# Substitutions in a minibinder against a Flavobacterium DUF3037 protein

The target is a DUF3037 domain-containing protein from Flavobacterium.

Target sequence: MESKAVTQERITFREVYIFDMEILQNIFIQNMHEKAEDKMLFGIPFLLCKKDNNINAFASLILNQSNEIEFKIYDDGSLTNENITAFNDYIKKFLKKKRSANFYNAAQLKQSTEHFVHCLSF

Its binding site combines helices with strand and loop residues, and the binder is a 67-residue miniprotein.

Starting binder: MKKKSEVTPVEKRLAEFFYELNPKQIEKAAKKYLKENGLPSKGPSKERILEVTAEFKFADLLEIILQ

Predicted complex (target, then binder):
Amino acid sequence: MESKAVTQERITFREVYIFDMEILQNIFIQNMHEKAEDKMLFGIPFLLCKKDNNINAFASLILNQSNEIEFKIYDDGSLTNENITAFNDYIKKFLKKKRSANFYNAAQLKQSTEHFVHCLSF
Amino acid sequence: MKKKSEVTPVEKRLAEFFYELNPKQIEKAAKKYLKENGLPSKGPSKERILEVTAEFKFADLLEIILQ
């Protein structure tokens, strides 16, 4: 029996950069399938989760059905529930940090998301 | 910290998008970034500004257009 080195699960979190966008688009499409046609659901990405040096999930700011700002996690299905819980907790701590009032304005978020997703080629 | 690999089409489109929305604020932010990193920050070219913009955290770029 060959002992495969089970790498300790290395989960890291960081902020999203422009250069991440193609990877995040792919994760979104994998997660949403036909619902990915609604590009507004992609939202405004702000955090991502890496496992073993691969980007496997990200968090976006979105508008819920009540036009309230929420975050949504999109993952590629490779993360455990424990990984997702850790990422969720990290996101909540991140969002408690101070941001401009515009960052939490639903009307501004909607407008910015429309402009941003129009720039993307899905 | 960033790869010196080829700029992707998505990176170029997004950097240009933010620049065209508010070139004065993007240039101001790029100059600040260059100065904070000890790099030449006086009169950067548009190409240099776009390169620097790709190094910004995405949330910070969105703050500019949310104003």

The structures are computed, and every effect on binding is a prediction drawn from the modelled interface, not a measurement. Each step alters the binder and is compared with the reference, the best design up to that point.

## Lys57 to Ser

Q: The binder's loop residue Lys57 lies against target Tyr17 and forms a salt bridge with target Glu15. With Ser as the only difference, would predicted binding stay the same?

A: No, it would increase, and this becomes the reference. Ser57 keeps both neighbours and hydrogen-bonds to Glu15, while binder Glu63 gains a salt bridge to target Arg99. A short polar group may fit this loop more comfortably.

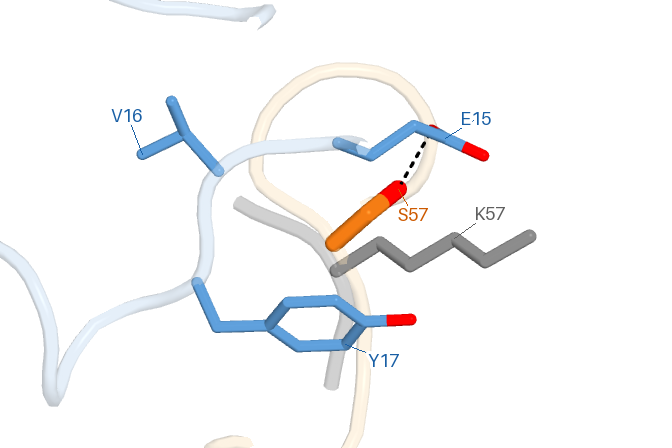
Lys57 to Ser beside target Glu15, Val16 and Tyr17, with the old side chain gray, the new one orange and target residues blue. Only one of the repeated predictions is pictured each time, with dashes for its possible hydrogen bonds; the description keeps to bonds found in a majority of the models.

## Phe56 to Tyr

Q: Binder Phe56, in the same loop, only grazes target Tyr17. Does Tyr undermine the reference?

A: Yes, predicted binding weakens, so Phe stays. Tyr56 makes the same faint contact, which leaves the loss unexplained.

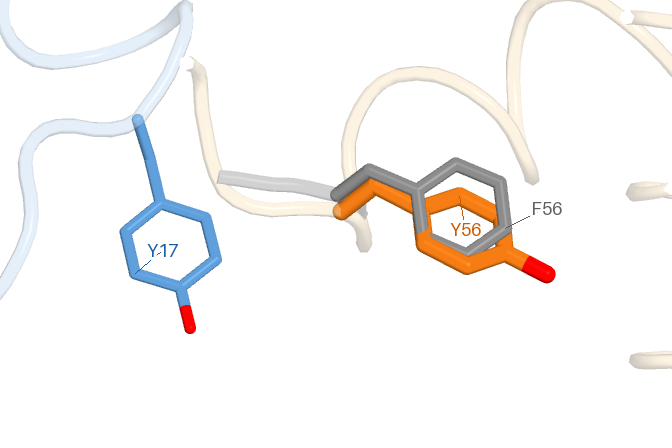
Phe56 to Tyr beside target Tyr17.

## Ala59 to Gln

Q: Ala59, in the binder's fourth helix, rests on target Phe103. Is the Gln version a better binder?

A: Yes, it is predicted to be better, and it is carried forward. Gln59 still meets Phe103, reaches target Phe46, and hydrogen-bonds to target Ser100 and the backbone of target Pro45. Its length probably brings in partners that Ala cannot reach.

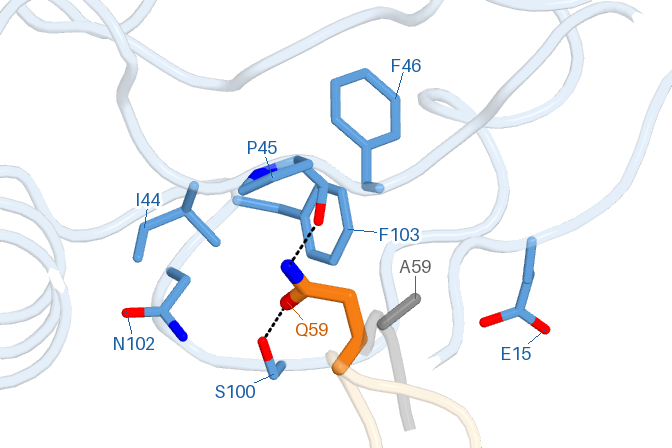
Ala59 to Gln among target Pro45, Phe46, Ser100 and Phe103.

## Phe58 to Val

Q: Next door, binder Phe58 nestles among target Val16, Met21, Ile44, Pro45 and Phe116. Would Val leave predicted binding unchanged?

A: No, it would decrease, and the reference stands. Val58 preserves a backbone hydrogen bond to target Val16 but packs only against that residue and target Tyr17. It seems too small to fill this hydrophobic pocket.

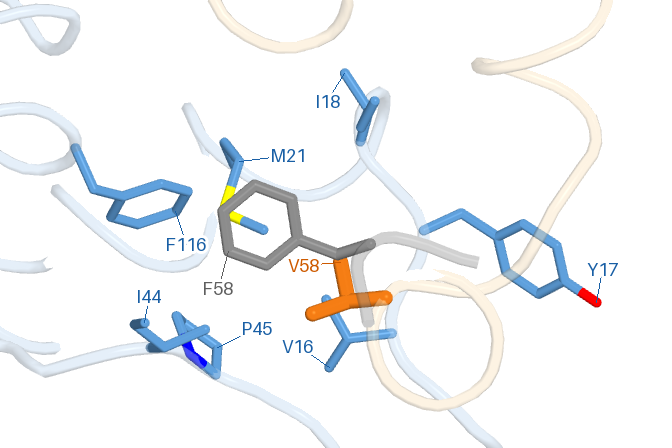
Phe58 to Val among target Val16, Tyr17, Met21, Ile44, Pro45 and Phe116.

## Thr8 to Lys

Q: Thr8, in a binder loop, leans on target Glu22. Does Lys undermine what the reference does well?

A: Yes, in the prediction it does, so Thr remains. Despite a charge that complements Glu22, Lys8 finds no lasting partner, and binder Val10 loses target Met21. The long, flexible chain may be harder to hold in place.

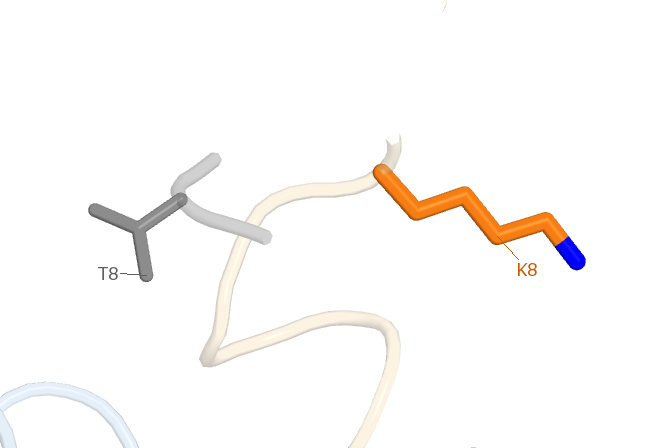
Thr8 to Lys, with the old binder overlaid on the new pose and no target residue near enough to draw.

## Glu11 to Asp, Arg13 to Pro and Ala54 to Leu

Q: In the binder's first helix, Glu11 contacts target Ile18 and Phe19, and Arg13 hydrogen-bonds to target Cys119 and Ser121. In its third helix, Ala54 touches target Ile18. Is a version with Asp11, Pro13 and Leu54 better?

A: No, it is predicted to be far poorer and is set aside. Asp11 loses Ile18, Pro13 has no stable contact, and Leu54 still meets Ile18. Proline may also distort the helix, but this step cannot apportion the blame.

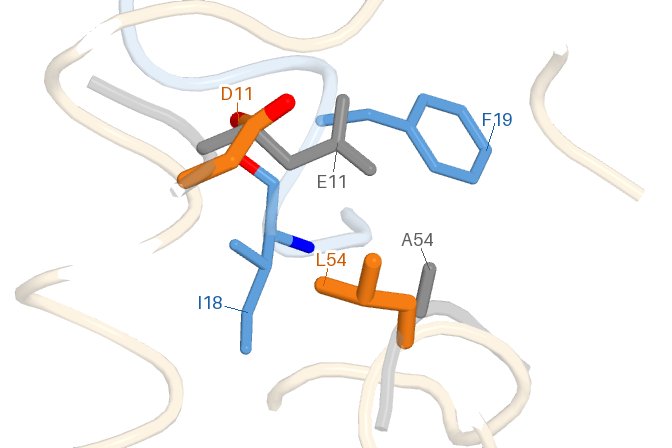
Ala54 to Leu and Glu11 to Asp beside target Ile18 and Phe19.

## Glu11 to Asp

Q: Binder Glu11 lies across target Ile18 and Phe19. If Asp were the sole change, would predicted binding hold steady?

A: No, it would fall sharply, so Glu is retained. Asp11 only skims both residues. Since the charge is unchanged, Glu's extra methylene probably supplies necessary reach and packing.

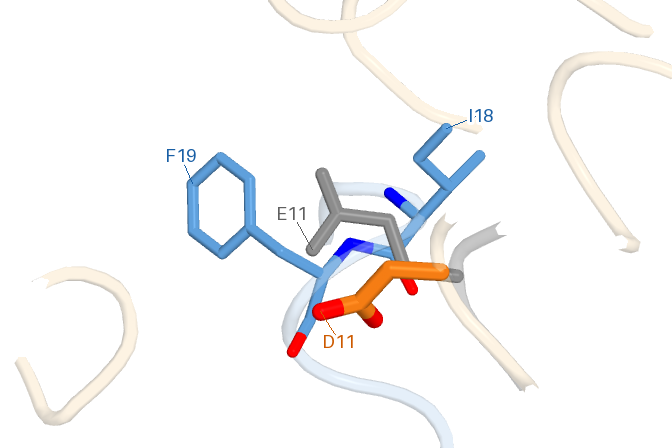
Glu11 to Asp beside target Ile18 and Phe19.

## Val10 to Leu

Q: Val10, in the binder's first helix, sits against target Met21 and Glu22. Does Leu undercut that arrangement?

A: No, it builds on it, improving predicted binding, and joins the reference. Leu10 keeps both contacts and extends to target Gln25, plausibly covering more of that target helix.

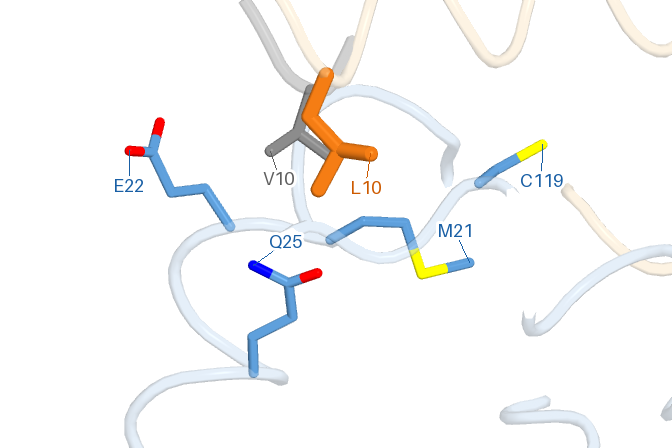
Val10 to Leu beside target Met21, Glu22 and Gln25.

## Phe58 to Ile

Q: Binder Phe58 spans the pocket from target Val16 to target Phe116. Does Ile make a better binder?

A: No, the prediction is poorer, and the reference is unchanged. Ile58 contacts target Val16, Tyr17, Ile18 and Met21 but gives up target Ile44, Pro45 and Phe116. Like Val, it apparently leaves the far side underfilled.

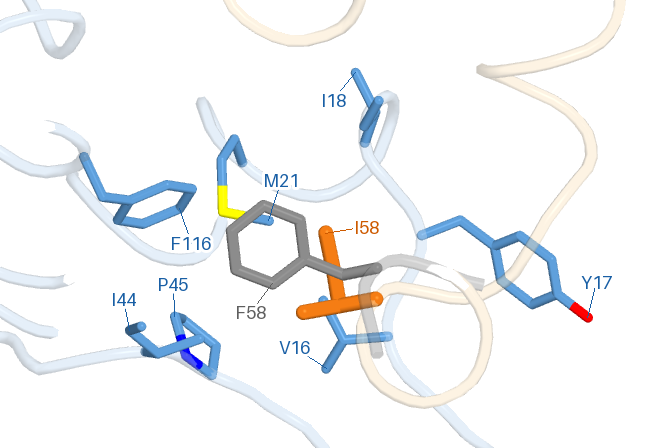
Phe58 to Ile among target Val16, Ile18, Met21, Ile44, Pro45 and Phe116.

## Arg13 to Met

Q: Binder Arg13 donates a hydrogen bond to the backbone of target Cys119. Would predicted binding be the same with Met?

A: No, it would decrease, so Arg stays. Met13 makes no persistent contact with the target. Its side chain cannot donate that hydrogen bond, which may matter in this particular design.

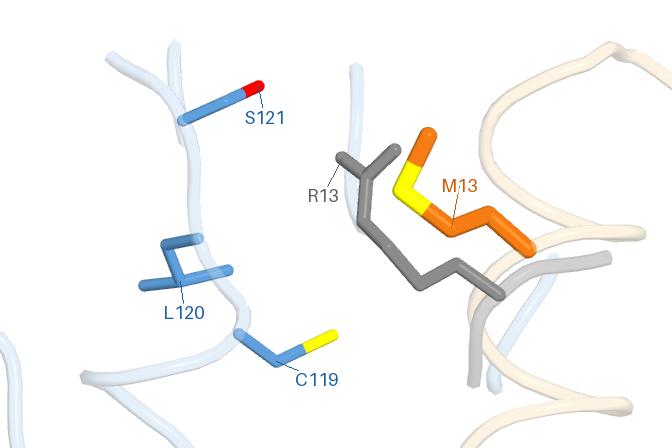
Arg13 to Met near target Cys119, Leu120 and Ser121.

## Ala54 to Thr

Q: Binder Ala54 now sits at the fringe of target Tyr17, Ile18 and Phe19. Does Thr undermine the reference?

A: Yes, predicted binding is much weaker, and Ala is kept. Thr54 only brushes Tyr17 and Phe19, while binder Lys2 loses Phe19. A beta-branched residue may suit this helix poorly, though the contacts hardly explain so large a loss.

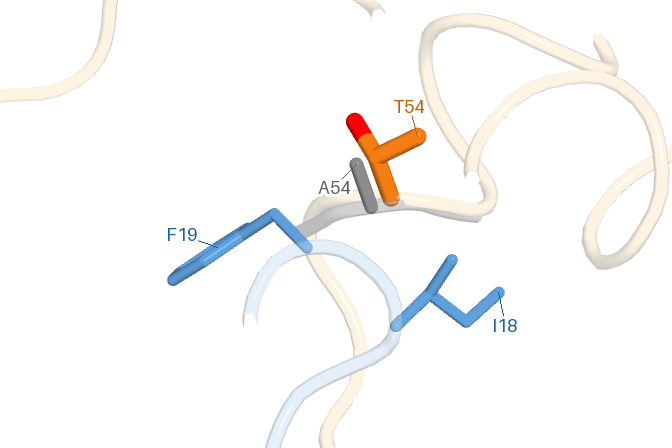
Ala54 to Thr beside target Ile18 and Phe19.

## Phe56 to Met and Gln59 to Tyr

Q: Binder Phe56 grazes target Tyr17, while binder Gln59 meets target Phe46 and Phe103 and hydrogen-bonds to the target's Pro45 backbone. Is the version with Met56 and Tyr59 better?

A: No, it is predicted to be far poorer, and neither is adopted. Met56 stays peripheral. Tyr59 adds target Phe94 and Lys98 but forfeits the hydrogen bond. The ring may be too bulky here, although either substitution could be responsible.

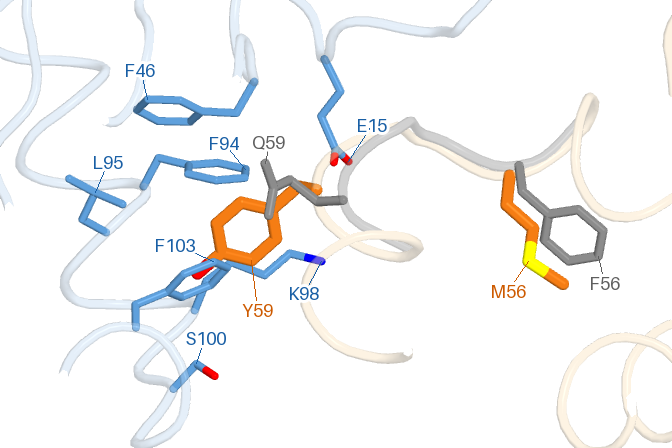
Gln59 to Tyr and Phe56 to Met, with target Phe46, Phe94, Lys98 and Phe103.

## Glu63 to Asp

Q: Glu63, in the binder's fourth helix, touches target Arg99 and hydrogen-bonds to the backbone of target Ser100. With Asp instead, would predicted binding stay the same?

A: Yes, about the same, so the reference keeps Glu. Asp63 loses Arg99 but still hydrogen-bonds to Ser100, suggesting that length matters little here.

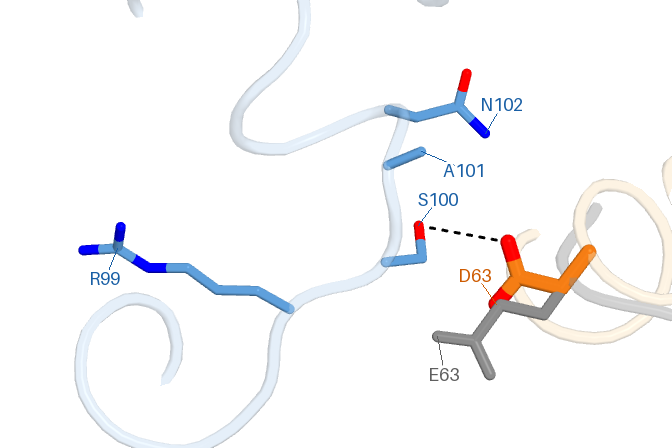
Glu63 to Asp near target Arg99, Ser100, Ala101 and Asn102.

## Phe58 to Ile and Leu62 to Phe

Q: Binder Phe58 occupies the hydrophobic pocket, while binder Leu62, a helical turn away, scarcely reaches target Ile44 and Asn102. Do Ile58 and Phe62 together undermine the reference?

A: No, they improve predicted binding, and both are carried forward. Ile58 again covers target Val16, Tyr17, Ile18 and Met21, and Phe62 settles against target Ile44, Asn102, Ser112 and Phe116. Because Ile58 alone is unfavorable, Phe62 accounts for the turnaround, probably by filling space that the old ring vacates.

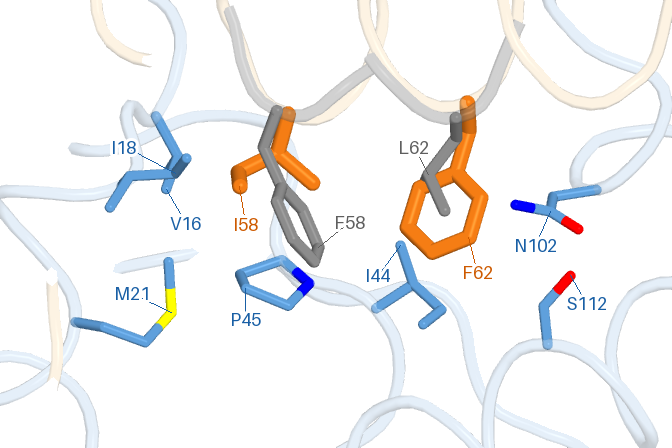
Phe58 to Ile and Leu62 to Phe among target Val16, Ile18, Met21, Ile44, Asn102 and Ser112.

## Glu63 to Gln

Q: Binder Glu63 now rests on target Ser100 alone. Is the Gln version the better binder?

A: No, the two are predicted to be on par, and Glu stays. Gln63 makes the same contact, so the charge appears dispensable.

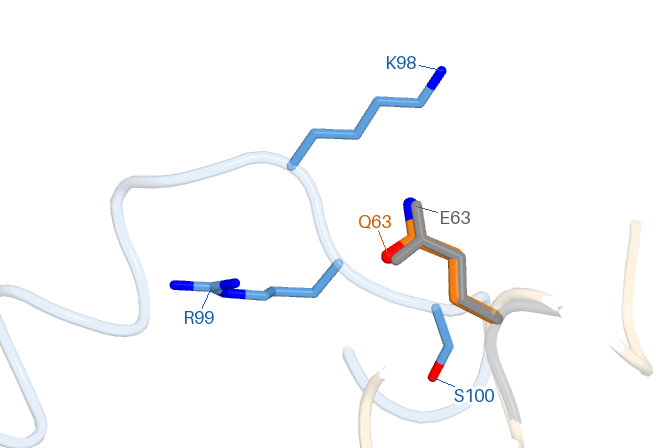
Glu63 to Gln near target Lys98, Arg99 and Ser100.

## Arg13 to Ala

Q: In this reference, binder Arg13 hydrogen-bonds to target Ser121 and the target's Cys119 backbone. Would predicted binding remain the same with Ala?

A: Yes, roughly, and Arg is retained. Ala13 hardly reaches Cys119, so those bonds seem inessential here. The contacts do not explain why Met fares worse than Ala, though the two are tested in different references.

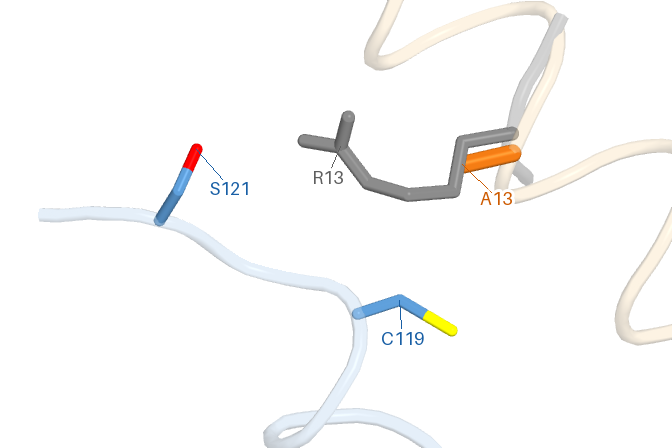
Arg13 to Ala near target Cys119 and Ser121.

## Leu66 to Glu

Q: Leu66, near the end of the binder's fourth helix, touches target Gln108. Does Glu set the design back?

A: No, it keeps pace in the prediction, and Leu remains. Glu66 hydrogen-bonds to Gln108 and the backbone of target Ala101, while binder Phe62 loses target Phe116. The gains and losses may cancel.

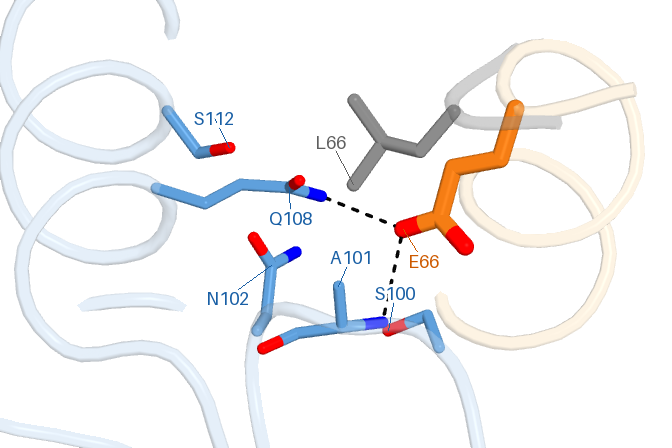
Leu66 to Glu near target Ser100, Ala101 and Gln108.

## Lys4 to Tyr, Val7 to Phe and Leu21 to Glu

Q: The binder's loop residues Lys4 and Val7, and Leu21 in its first helix, have no consistent target partners. Is a version with Tyr4, Phe7 and Glu21 better?

A: Yes, it is predicted to bind better and becomes the reference. Phe7 lies against target Phe19, as binder Lys2 and Ala54 now do. Glu21 brushes target His115, and Tyr4 stays unengaged. Covering Phe19 is a plausible cause, but none of these substitutions is tested alone.

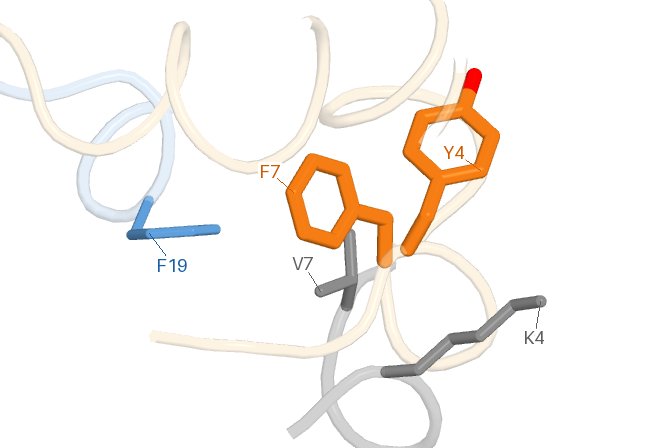
Val7 to Phe and Lys4 to Tyr, with target Phe19.

## The resulting design

This last reference is the best overall, with a confidently modelled interface and far better predicted binding than the start. It carries Lys4 to Tyr, Val7 to Phe, Val10 to Leu, Leu21 to Glu, Lys57 to Ser, Phe58 to Ile, Ala59 to Gln and Leu62 to Phe.

Final binder: MKKYSEFTPLEKRLAEFFYEENPKQIEKAAKKYLKENGLPSKGPSKERILEVTAEFSIQDLFEIILQ

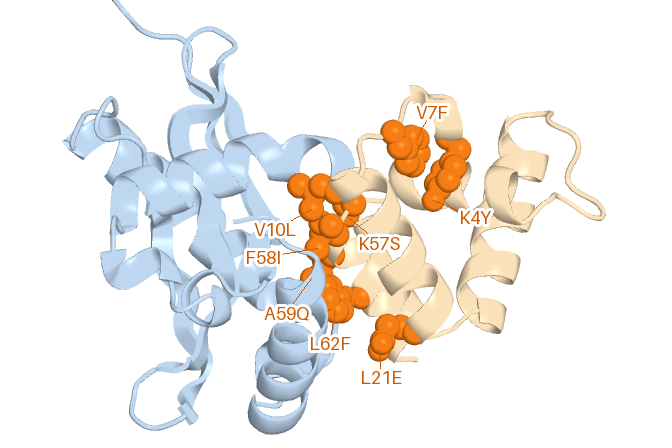
The whole final complex, with the target pale blue, the binder pale orange and side chains that differ from the start as orange spheres.

## What this target wants from a binder

The predictions favor thorough hydrophobic coverage of target Val16, Ile18, Met21, Ile44 and Phe116. Binder positions 58 and 62 are best chosen together: Ile58 with Phe62 does well, whereas shrinking Phe58 without compensation does not. The backbone at 58 hydrogen-bonds to target Val16 with every side chain tried. Binder Leu14 and Phe17 extend the coverage toward target Cys119, although neither is varied.

Around that core, the predictions favor a binder with Leu at 10, the reach of Glu at 11, small Ala at 54, Phe at 56, and hydrogen-bonding Ser and Gln at 57 and 59. An aromatic ring at 7 may help by covering target Phe19. Binder positions 63 and 66 tolerate the polar alternatives tried, and position 13 gives mixed results.

The single substitutions to avoid most are Glu11 to Asp and Ala54 to Thr, small changes with large predicted costs. Lys at 8, Met at 13 and Tyr at 56 are also disfavored, while Pro13, Leu54, Met56 and Tyr59 in the binder are suspect only as parts of poor combinations.